# A helical minibinder on the loops of a DUF1499 protein

The surface covered by the binder was made mostly of two loops, one carrying exposed leucines beside a phenylalanine, the other mixing hydrophobic and charged side chains. They belonged to a DUF1499 domain-containing protein from Alphaproteobacteria, and the binder was a 64-residue miniprotein that laid two helices across them.

Target sequence: MLNDITTDLTDPPRFVLQRNGPAHFDPAKTAAHRDAYPGLAGGAVLAMPRDEAFRRAVEACEAAGWHIVARDLGAGQIEAVATTRLLRFKDDIAVRLRSAGDGRTQVDMRSRSRVGRSDLGTNARRIRRFLSQLTG

Starting binder: MFENLNEEDRAEYESVKRDGRRVRQWIKEAQSEEERRFFQRALRKLMRLFRRFVRRIKRKRGLA

Structure prediction before any mutation:
Amino acid sequence: MLNDITTDLTDPPRFVLQRNGPAHFDPAKTAAHRDAYPGLAGGAVLAMPRDEAFRRAVEACEAAGWHIVARDLGAGQIEAVATTRLLRFKDDIAVRLRSAGDGRTQVDMRSRSRVGRSDLGTNARRIRRFLSQLTG
Amino acid sequence: MFENLNEEDRAEYESVKRDGRRVRQWIKEAQSEEERRFFQRALRKLMRLFRRFVRRIKRKRGLA
């Protein structure tokens, strides 16, 4: 049962301000996650400096209709909440941006459902869609 | 009845189906009576929203 999905299983983004569950990704879920979503690893790389990538990611969060709870340029982290259309269930999102050298930025994400034990692919689909839009 | 829905109505119909699958799954997965009742209430709300949607579609098509 997976409802907490990340592009970086080695160093998963943490939730710093959101108190709706553990800040740390549960390492007991790593094997199941890797088996279910092998293609999600690696996030995205943007051909721009981190500060510019950060602005673009904030804009992408807003375009996605998410409520931004926190943005921390110094740490390279954005935390947001996505709300489902009809039942208004909330999912927590972290977007992490780190310099990757040569004027490039590594973007990683974590998306976690607040309710329900199985997300039926919702969080992974959200991450793929967001990263595709960010790099397009 | 759900053929030829416009874009907005199609999106709402698909959202009802998607939320129904998730909530029914969560009812099955519940590990306490409180958790199960929470999702059962959510399912009842979804069914109210669906009935309202159906009434709206019938009205648009001249059905009683």

Binding was never measured: every structure and effect here came from computer prediction. Each step made changes to the template, meaning the best binder so far, and was judged against it.

## Around the target's exposed leucines

The first step, Arg22→Lys with Glu29→Pro, was expected to hurt badly. In the binder's first helix, Arg22 had rested on target Leu120, while Glu29 had hydrogen-bonded to target Ser118. The variant could not be placed reliably, perhaps because proline both removed those bonds and strained the helix.

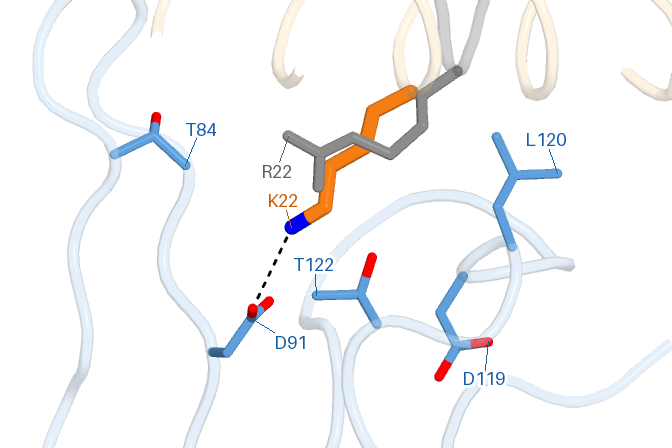
Arg22→Lys near target Asp91, Leu120 and Thr122, with the old side chain gray, the new one orange and the target's residues blue. In every panel, a dashed line is a polar contact in that particular model; the text counts only contacts that most of the models share.

Ala11→Val, Lys45→Ala and Leu46→Ile together were expected to hurt. Valine gained contact with target Arg85, but in the second helix alanine hardly reached target Leu87, and isoleucine lost target Leu86. Thinner cover over these leucines plausibly outweighed the gain.

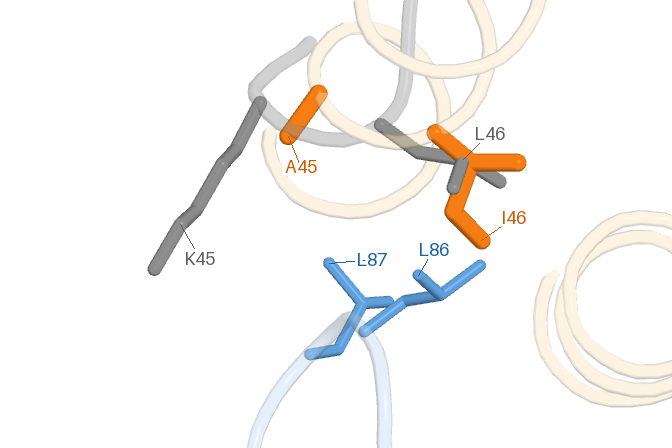
Leu46→Ile and Lys45→Ala beside target Leu86 and Leu87.

Pairing Arg22→His with Leu46→Val was also expected to hurt. Histidine kept target Leu120 and added a hydrogen bond to Thr122. Valine, like isoleucine, lost target Leu86, suggesting that a side chain branching close to the backbone could not span both leucines.

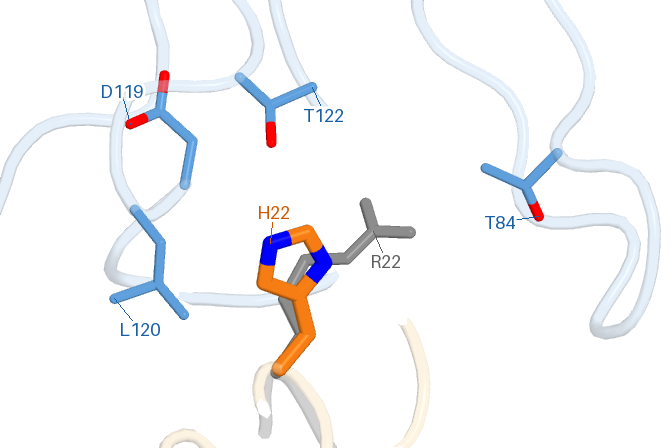
Arg22→His near target Leu120 and Thr122.

Next came Glu12→Gln and Arg22→Met, which were expected to hurt. Glutamine settled against target Leu86, and methionine touched Asp119 as well as Leu120. These added contacts did not explain the result, although losing a positive charge near the target's aspartates may have mattered.

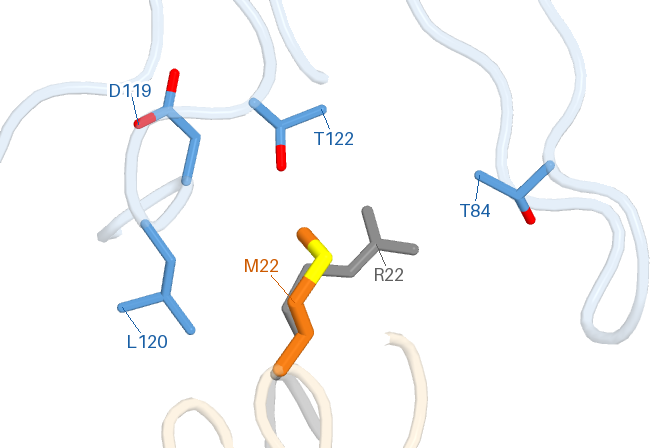
Arg22→Met near target Asp119 and Leu120.

## The end of the first helix

Arg21→His with Glu29→Ala was expected to hurt. Position 21 only grazed target Leu120 either way. Alanine, however, gave up the glutamate's hold on target Arg117 and its hydrogen bonds to the side chain and backbone of Ser118, making it the likelier cause.

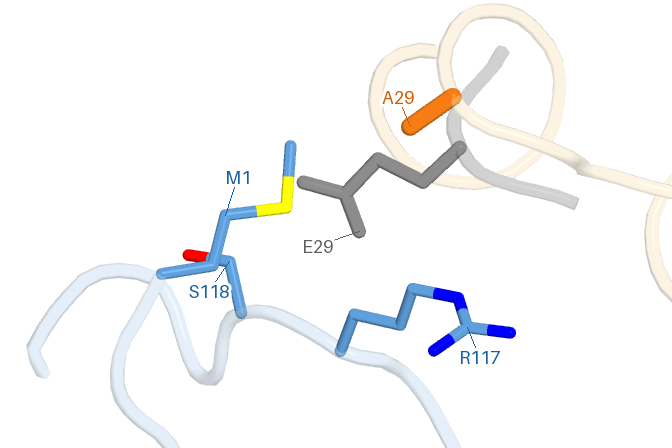
Glu29→Ala opposite target Met1, Arg117 and Ser118.

The combination of Ala11→Thr, Glu29→Gly and Gln31→Asn was expected to hurt severely. No dependable binding arrangement emerged. Glycine removed the side chain that had bonded to target Ser118, and asparagine shortened the one that had bonded to Arg117, so this end may have lost its anchorage.

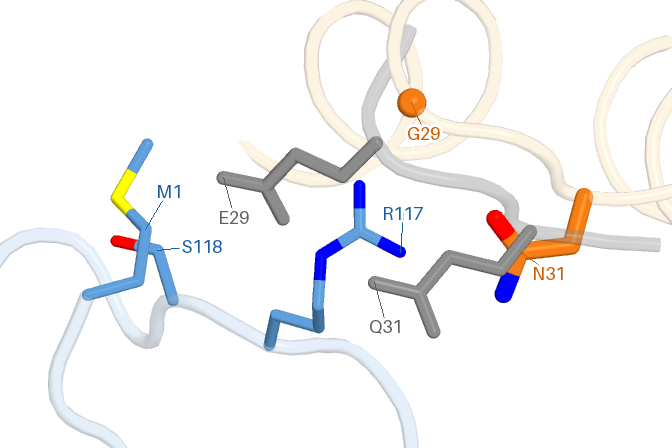
Glu29→Gly and Gln31→Asn by target Met1, Arg117 and Ser118.

Glu12→Tyr with Gln31→Arg was expected to help, and both entered the template. Where glutamate had only brushed target Leu86, tyrosine lay against both Arg85 and Leu86. The new arginine stayed against target Arg117 but traded a hydrogen bond for a nearby like charge. The ring's broader contact seemed the better explanation, though neither change was tried alone.

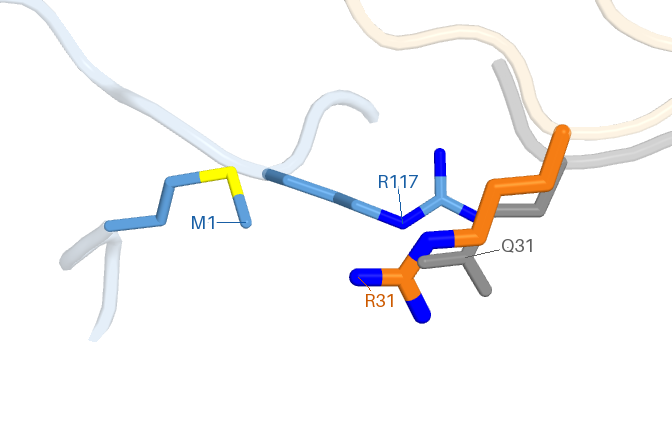
Gln31→Arg beside target Met1 and Arg117.

Ala11→Glu, Glu29→Leu and Lys45→Leu were expected to hurt a great deal. Position 11 remained marginal and position 45 kept target Leu87, while binder Leu49 lost target Leu86. Leucine at 29 touched target Met1 but could not hydrogen-bond to Ser118, suggesting that bulk was no substitute for the carboxylate.

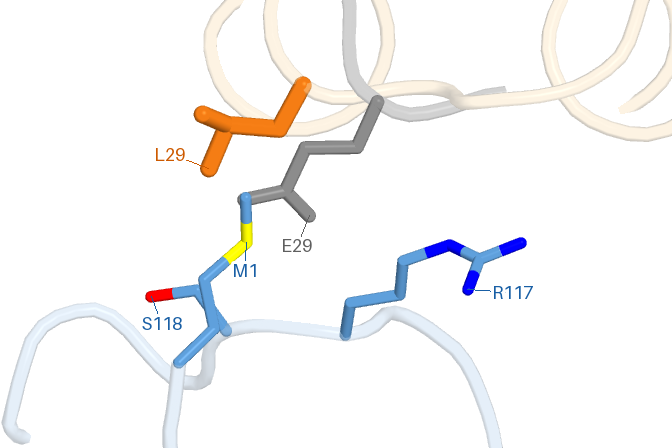
Glu29→Leu facing target Met1, Arg117 and Ser118.

## Along the target's Thr84–Phe89 stretch

Arg21→Gln, Phe38→Ala and Leu49→Lys were expected to make little difference. Position 21 stayed peripheral, lysine still lay along target Leu86, and alanine abandoned target Phe89. Meanwhile binder Arg22 left target Leu120 for a salt bridge with Asp91, which may have offset the missing ring.

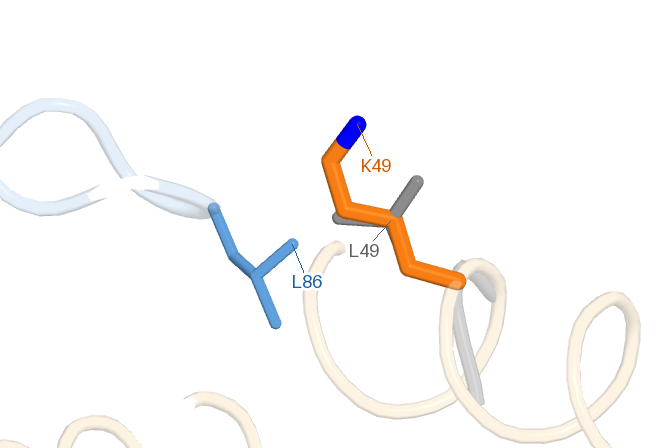
Leu49→Lys next to target Leu86.

With Tyr12→Met, Val23→Tyr and Arg31→Glu, the step was expected to hurt heavily. Glutamate formed a salt bridge with target Arg117, but methionine lost Arg85. The new tyrosine extended valine's contact with target Phe89 to Leu87, which binder Asp19 no longer lay against. Crowding there was one possible cause, and an attractive charge pair did not rescue the design.

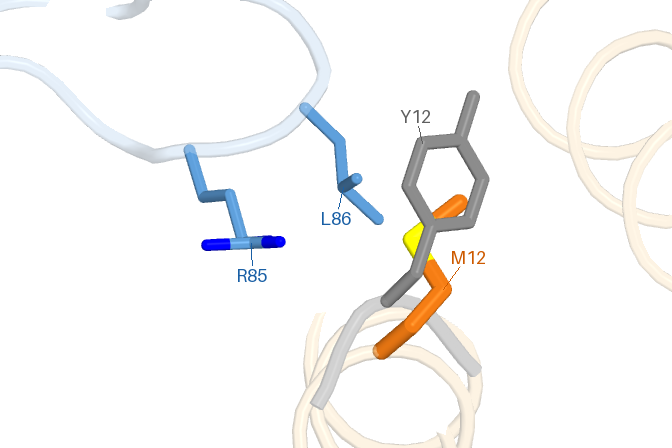
Tyr12→Met beside target Arg85 and Leu86.

Asp19→Glu with Val23→Ala was expected to help, and the pair was carried forward. Aspartate had hydrogen-bonded to the backbone of target Leu87. Glutamate, one carbon longer, reached the backbone of Arg85, Leu86 and Leu87 and also bonded to Thr84. Backbone amides in a loop can cradle a carboxylate, and alanine, which withdrew from target Phe89, may have made room for this fit.

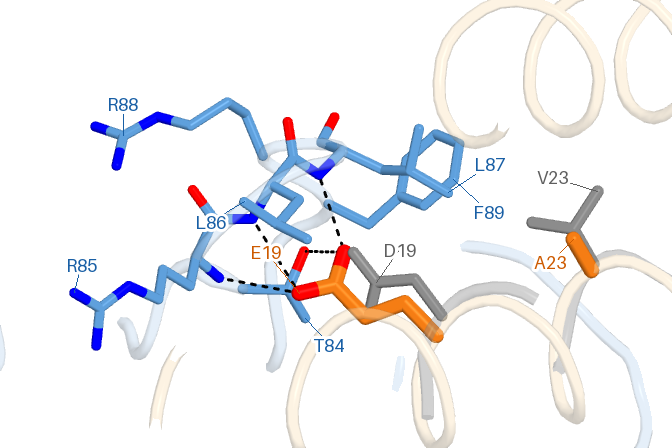
Asp19→Glu and Val23→Ala along the target stretch from Thr84 to Phe89.

## The target's Val115–Arg125 side

Asn6→Asp, Trp26→Ser and Ala64→Leu were expected to help, and all joined the template. Positions 6 and 64 made no lasting target contact before or after. Tryptophan had covered target Phe89, Val115 and Gly116 and bonded to the Ser118 backbone, whereas serine merely skimmed Gly116. But binder Phe38 now reached target Val115, and binder Phe39 reached Phe89, so removing the large ring may have let the second helix seat better.

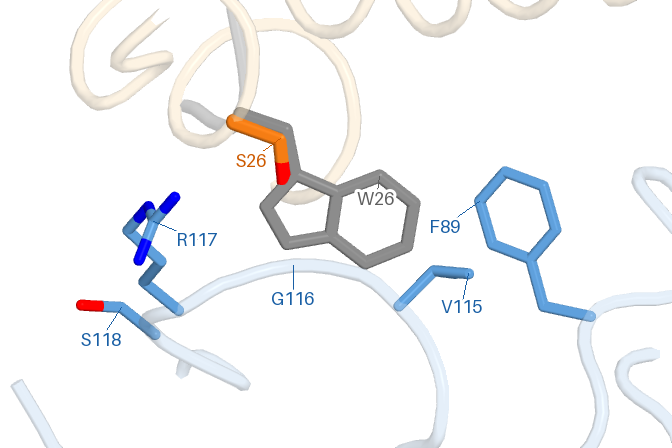
Trp26→Ser opposite target Phe89, Val115, Gly116 and Ser118.

Tyr12→Arg with Arg22→Gln was expected to leave matters about level. Position 12 kept target Leu86 but lost Arg85. Binder Arg22, by now engaged with target Asp91 and Ser113, gave way to a glutamine that touched Leu120 and hydrogen-bonded to Thr122 and the Asp119 backbone. One polar network apparently stood in for another.

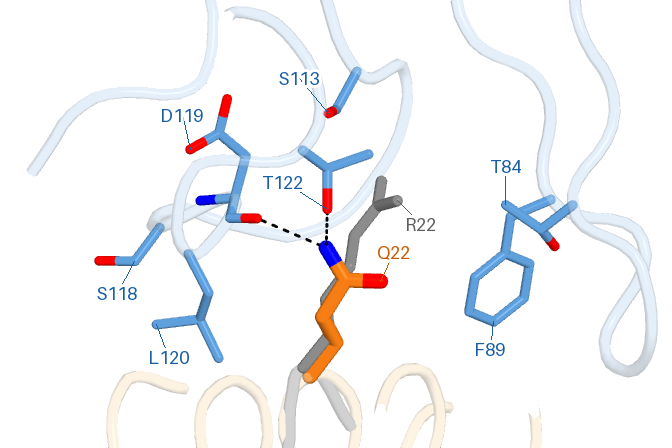
Arg22→Gln among target Ser113, Asp119, Leu120 and Thr122.

For Ala11→Tyr, Arg18→Glu and Lys45→Leu, no clear effect was expected. Tyrosine met target Arg85 and leucine kept Leu87. Glutamate replaced a like-charge encounter with target Arg125 by a salt bridge, and bonded to Thr122. The contacts left the lack of gain unexplained, though exposed salt bridges often contribute little.

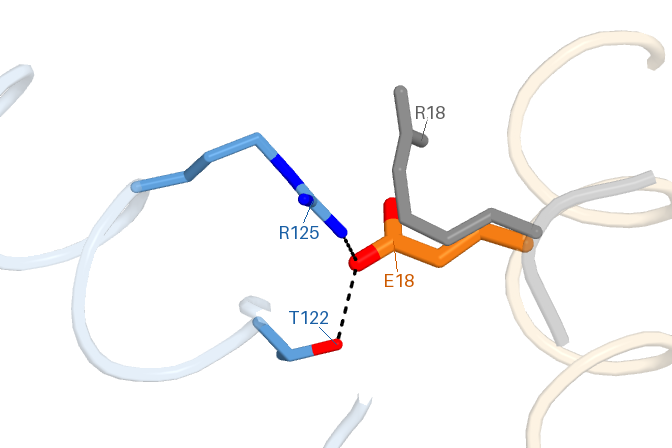
Arg18→Glu facing target Thr122 and Arg125.

Glu29→Asp, Arg31→Ile and Phe38→Trp were expected to hurt greatly, and the model found no convincing placement. Aspartate kept the charge but may have fallen short of target Ser118. Isoleucine replaced the contact partner of target Arg117, and tryptophan added bulk where phenylalanine had met Phe89 and Val115, so the cause could not be singled out.

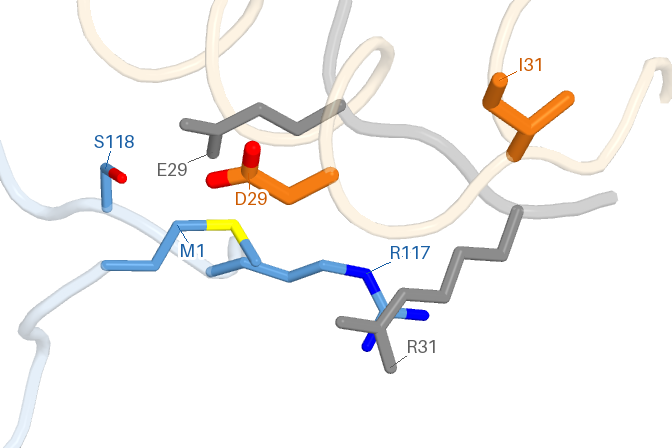
Glu29→Asp and Arg31→Ile near target Met1, Arg117 and Ser118, with the variant laid onto the template's pose.

## Where the helices met the two loops

Glu19→Met with Phe39→Tyr was expected to hurt sharply. Methionine touched target Thr84 and Leu87 but forfeited the glutamate's hydrogen bonds. Tyrosine bonded to the backbone of target Gly116 while losing Phe89, and binder Arg22 lost its bridge to target Asp91. Leaving the loop's backbone without its partner was probably costly.

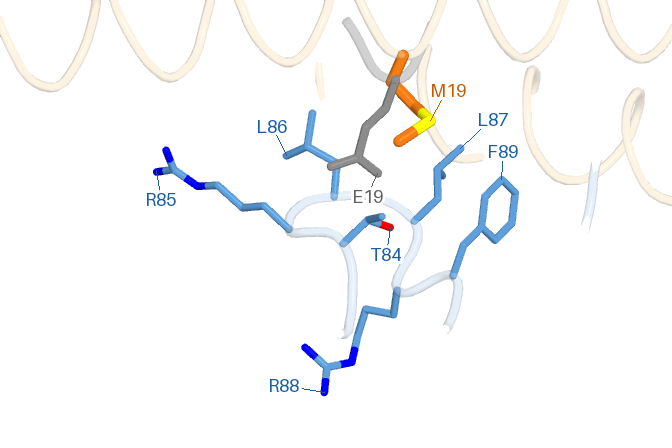
Glu19→Met along the target stretch from Thr84 to Phe89.

Phe39→His, Leu46→Met and Leu49→Lys were likewise expected to hurt badly. Methionine and lysine preserved their positions' contacts with the target's leucines. The smaller, more polar histidine lost target Phe89 and scarcely reached Val115 and Gly116, and binder Ala42 also lost Phe89, pointing to position 39 as the likeliest cause.

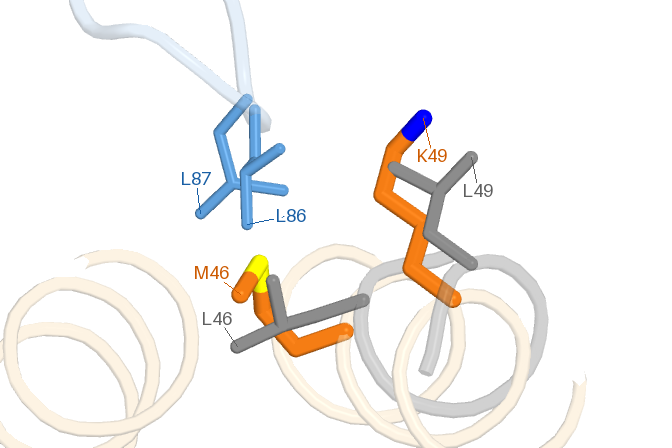
Leu46→Met and Leu49→Lys over target Leu86 and Leu87.

Ala11→Met, Phe38→Tyr and Leu49→Val were expected to neither help nor hurt. Methionine stayed at the fringe of target Arg85, tyrosine kept Phe89 and Val115, and valine drew back from Leu86. These positions appeared fairly forgiving.

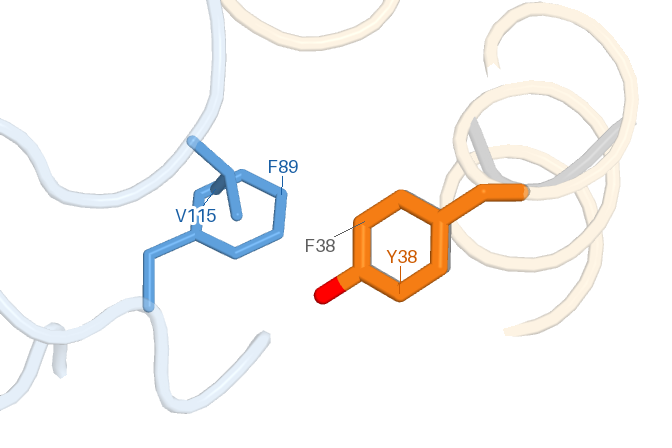
Phe38→Tyr against target Phe89 and Val115.

## The whole interface

The best design carried Asn6→Asp, Glu12→Tyr, Asp19→Glu, Val23→Ala, Trp26→Ser, Gln31→Arg and Ala64→Leu. It was predicted to be far better than the starting binder, with a confidently modelled interface.

Final binder: MFENLDEEDRAYYESVKREGRRARQSIKEARSEEERRFFQRALRKLMRLFRRFVRRIKRKRGLL

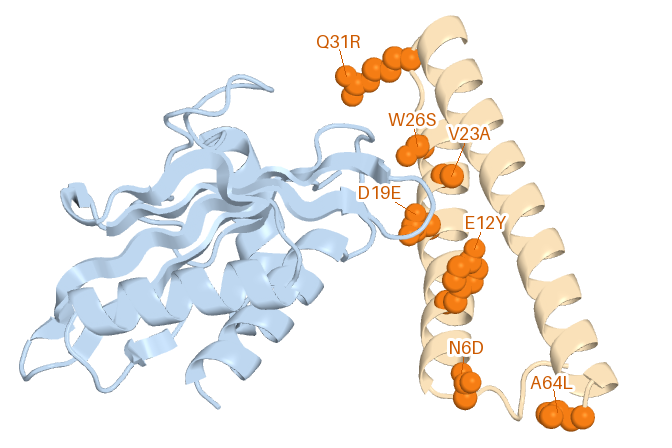
The final complex, with the target pale blue, the binder pale orange and the side chains that differ from the start as orange spheres.

Since changes always came in groups, the lessons for individual positions remained inferences. The predictions favored a glutamate at each loop: binder Glu19 for target Thr84 and the Arg85–Leu87 backbone, and binder Glu29 for target Arg117 and Ser118. Every variant that replaced either glutamate was expected to hurt.

They also favored hydrophobic cover, with binder Leu46 spanning target Leu86 and Leu87, and binder Phe39 over target Phe89, Val115 and Gly116. Tyrosine at binder position 12 suited target Arg85 and Leu86, small side chains suited binder positions 23 and 26, and arginine or glutamine served at 22. Binder positions 38 and 49 allowed more variety.

The predictions argued against valine or isoleucine at 46, more polar rings at 39, and a bulky ring at 23. Salt bridges to target Arg117 from position 31, or to Arg125 from position 18, came with no net gain. Above all, the modelled target favored carboxylates long enough to reach its loop backbones, with close hydrophobic contact around them.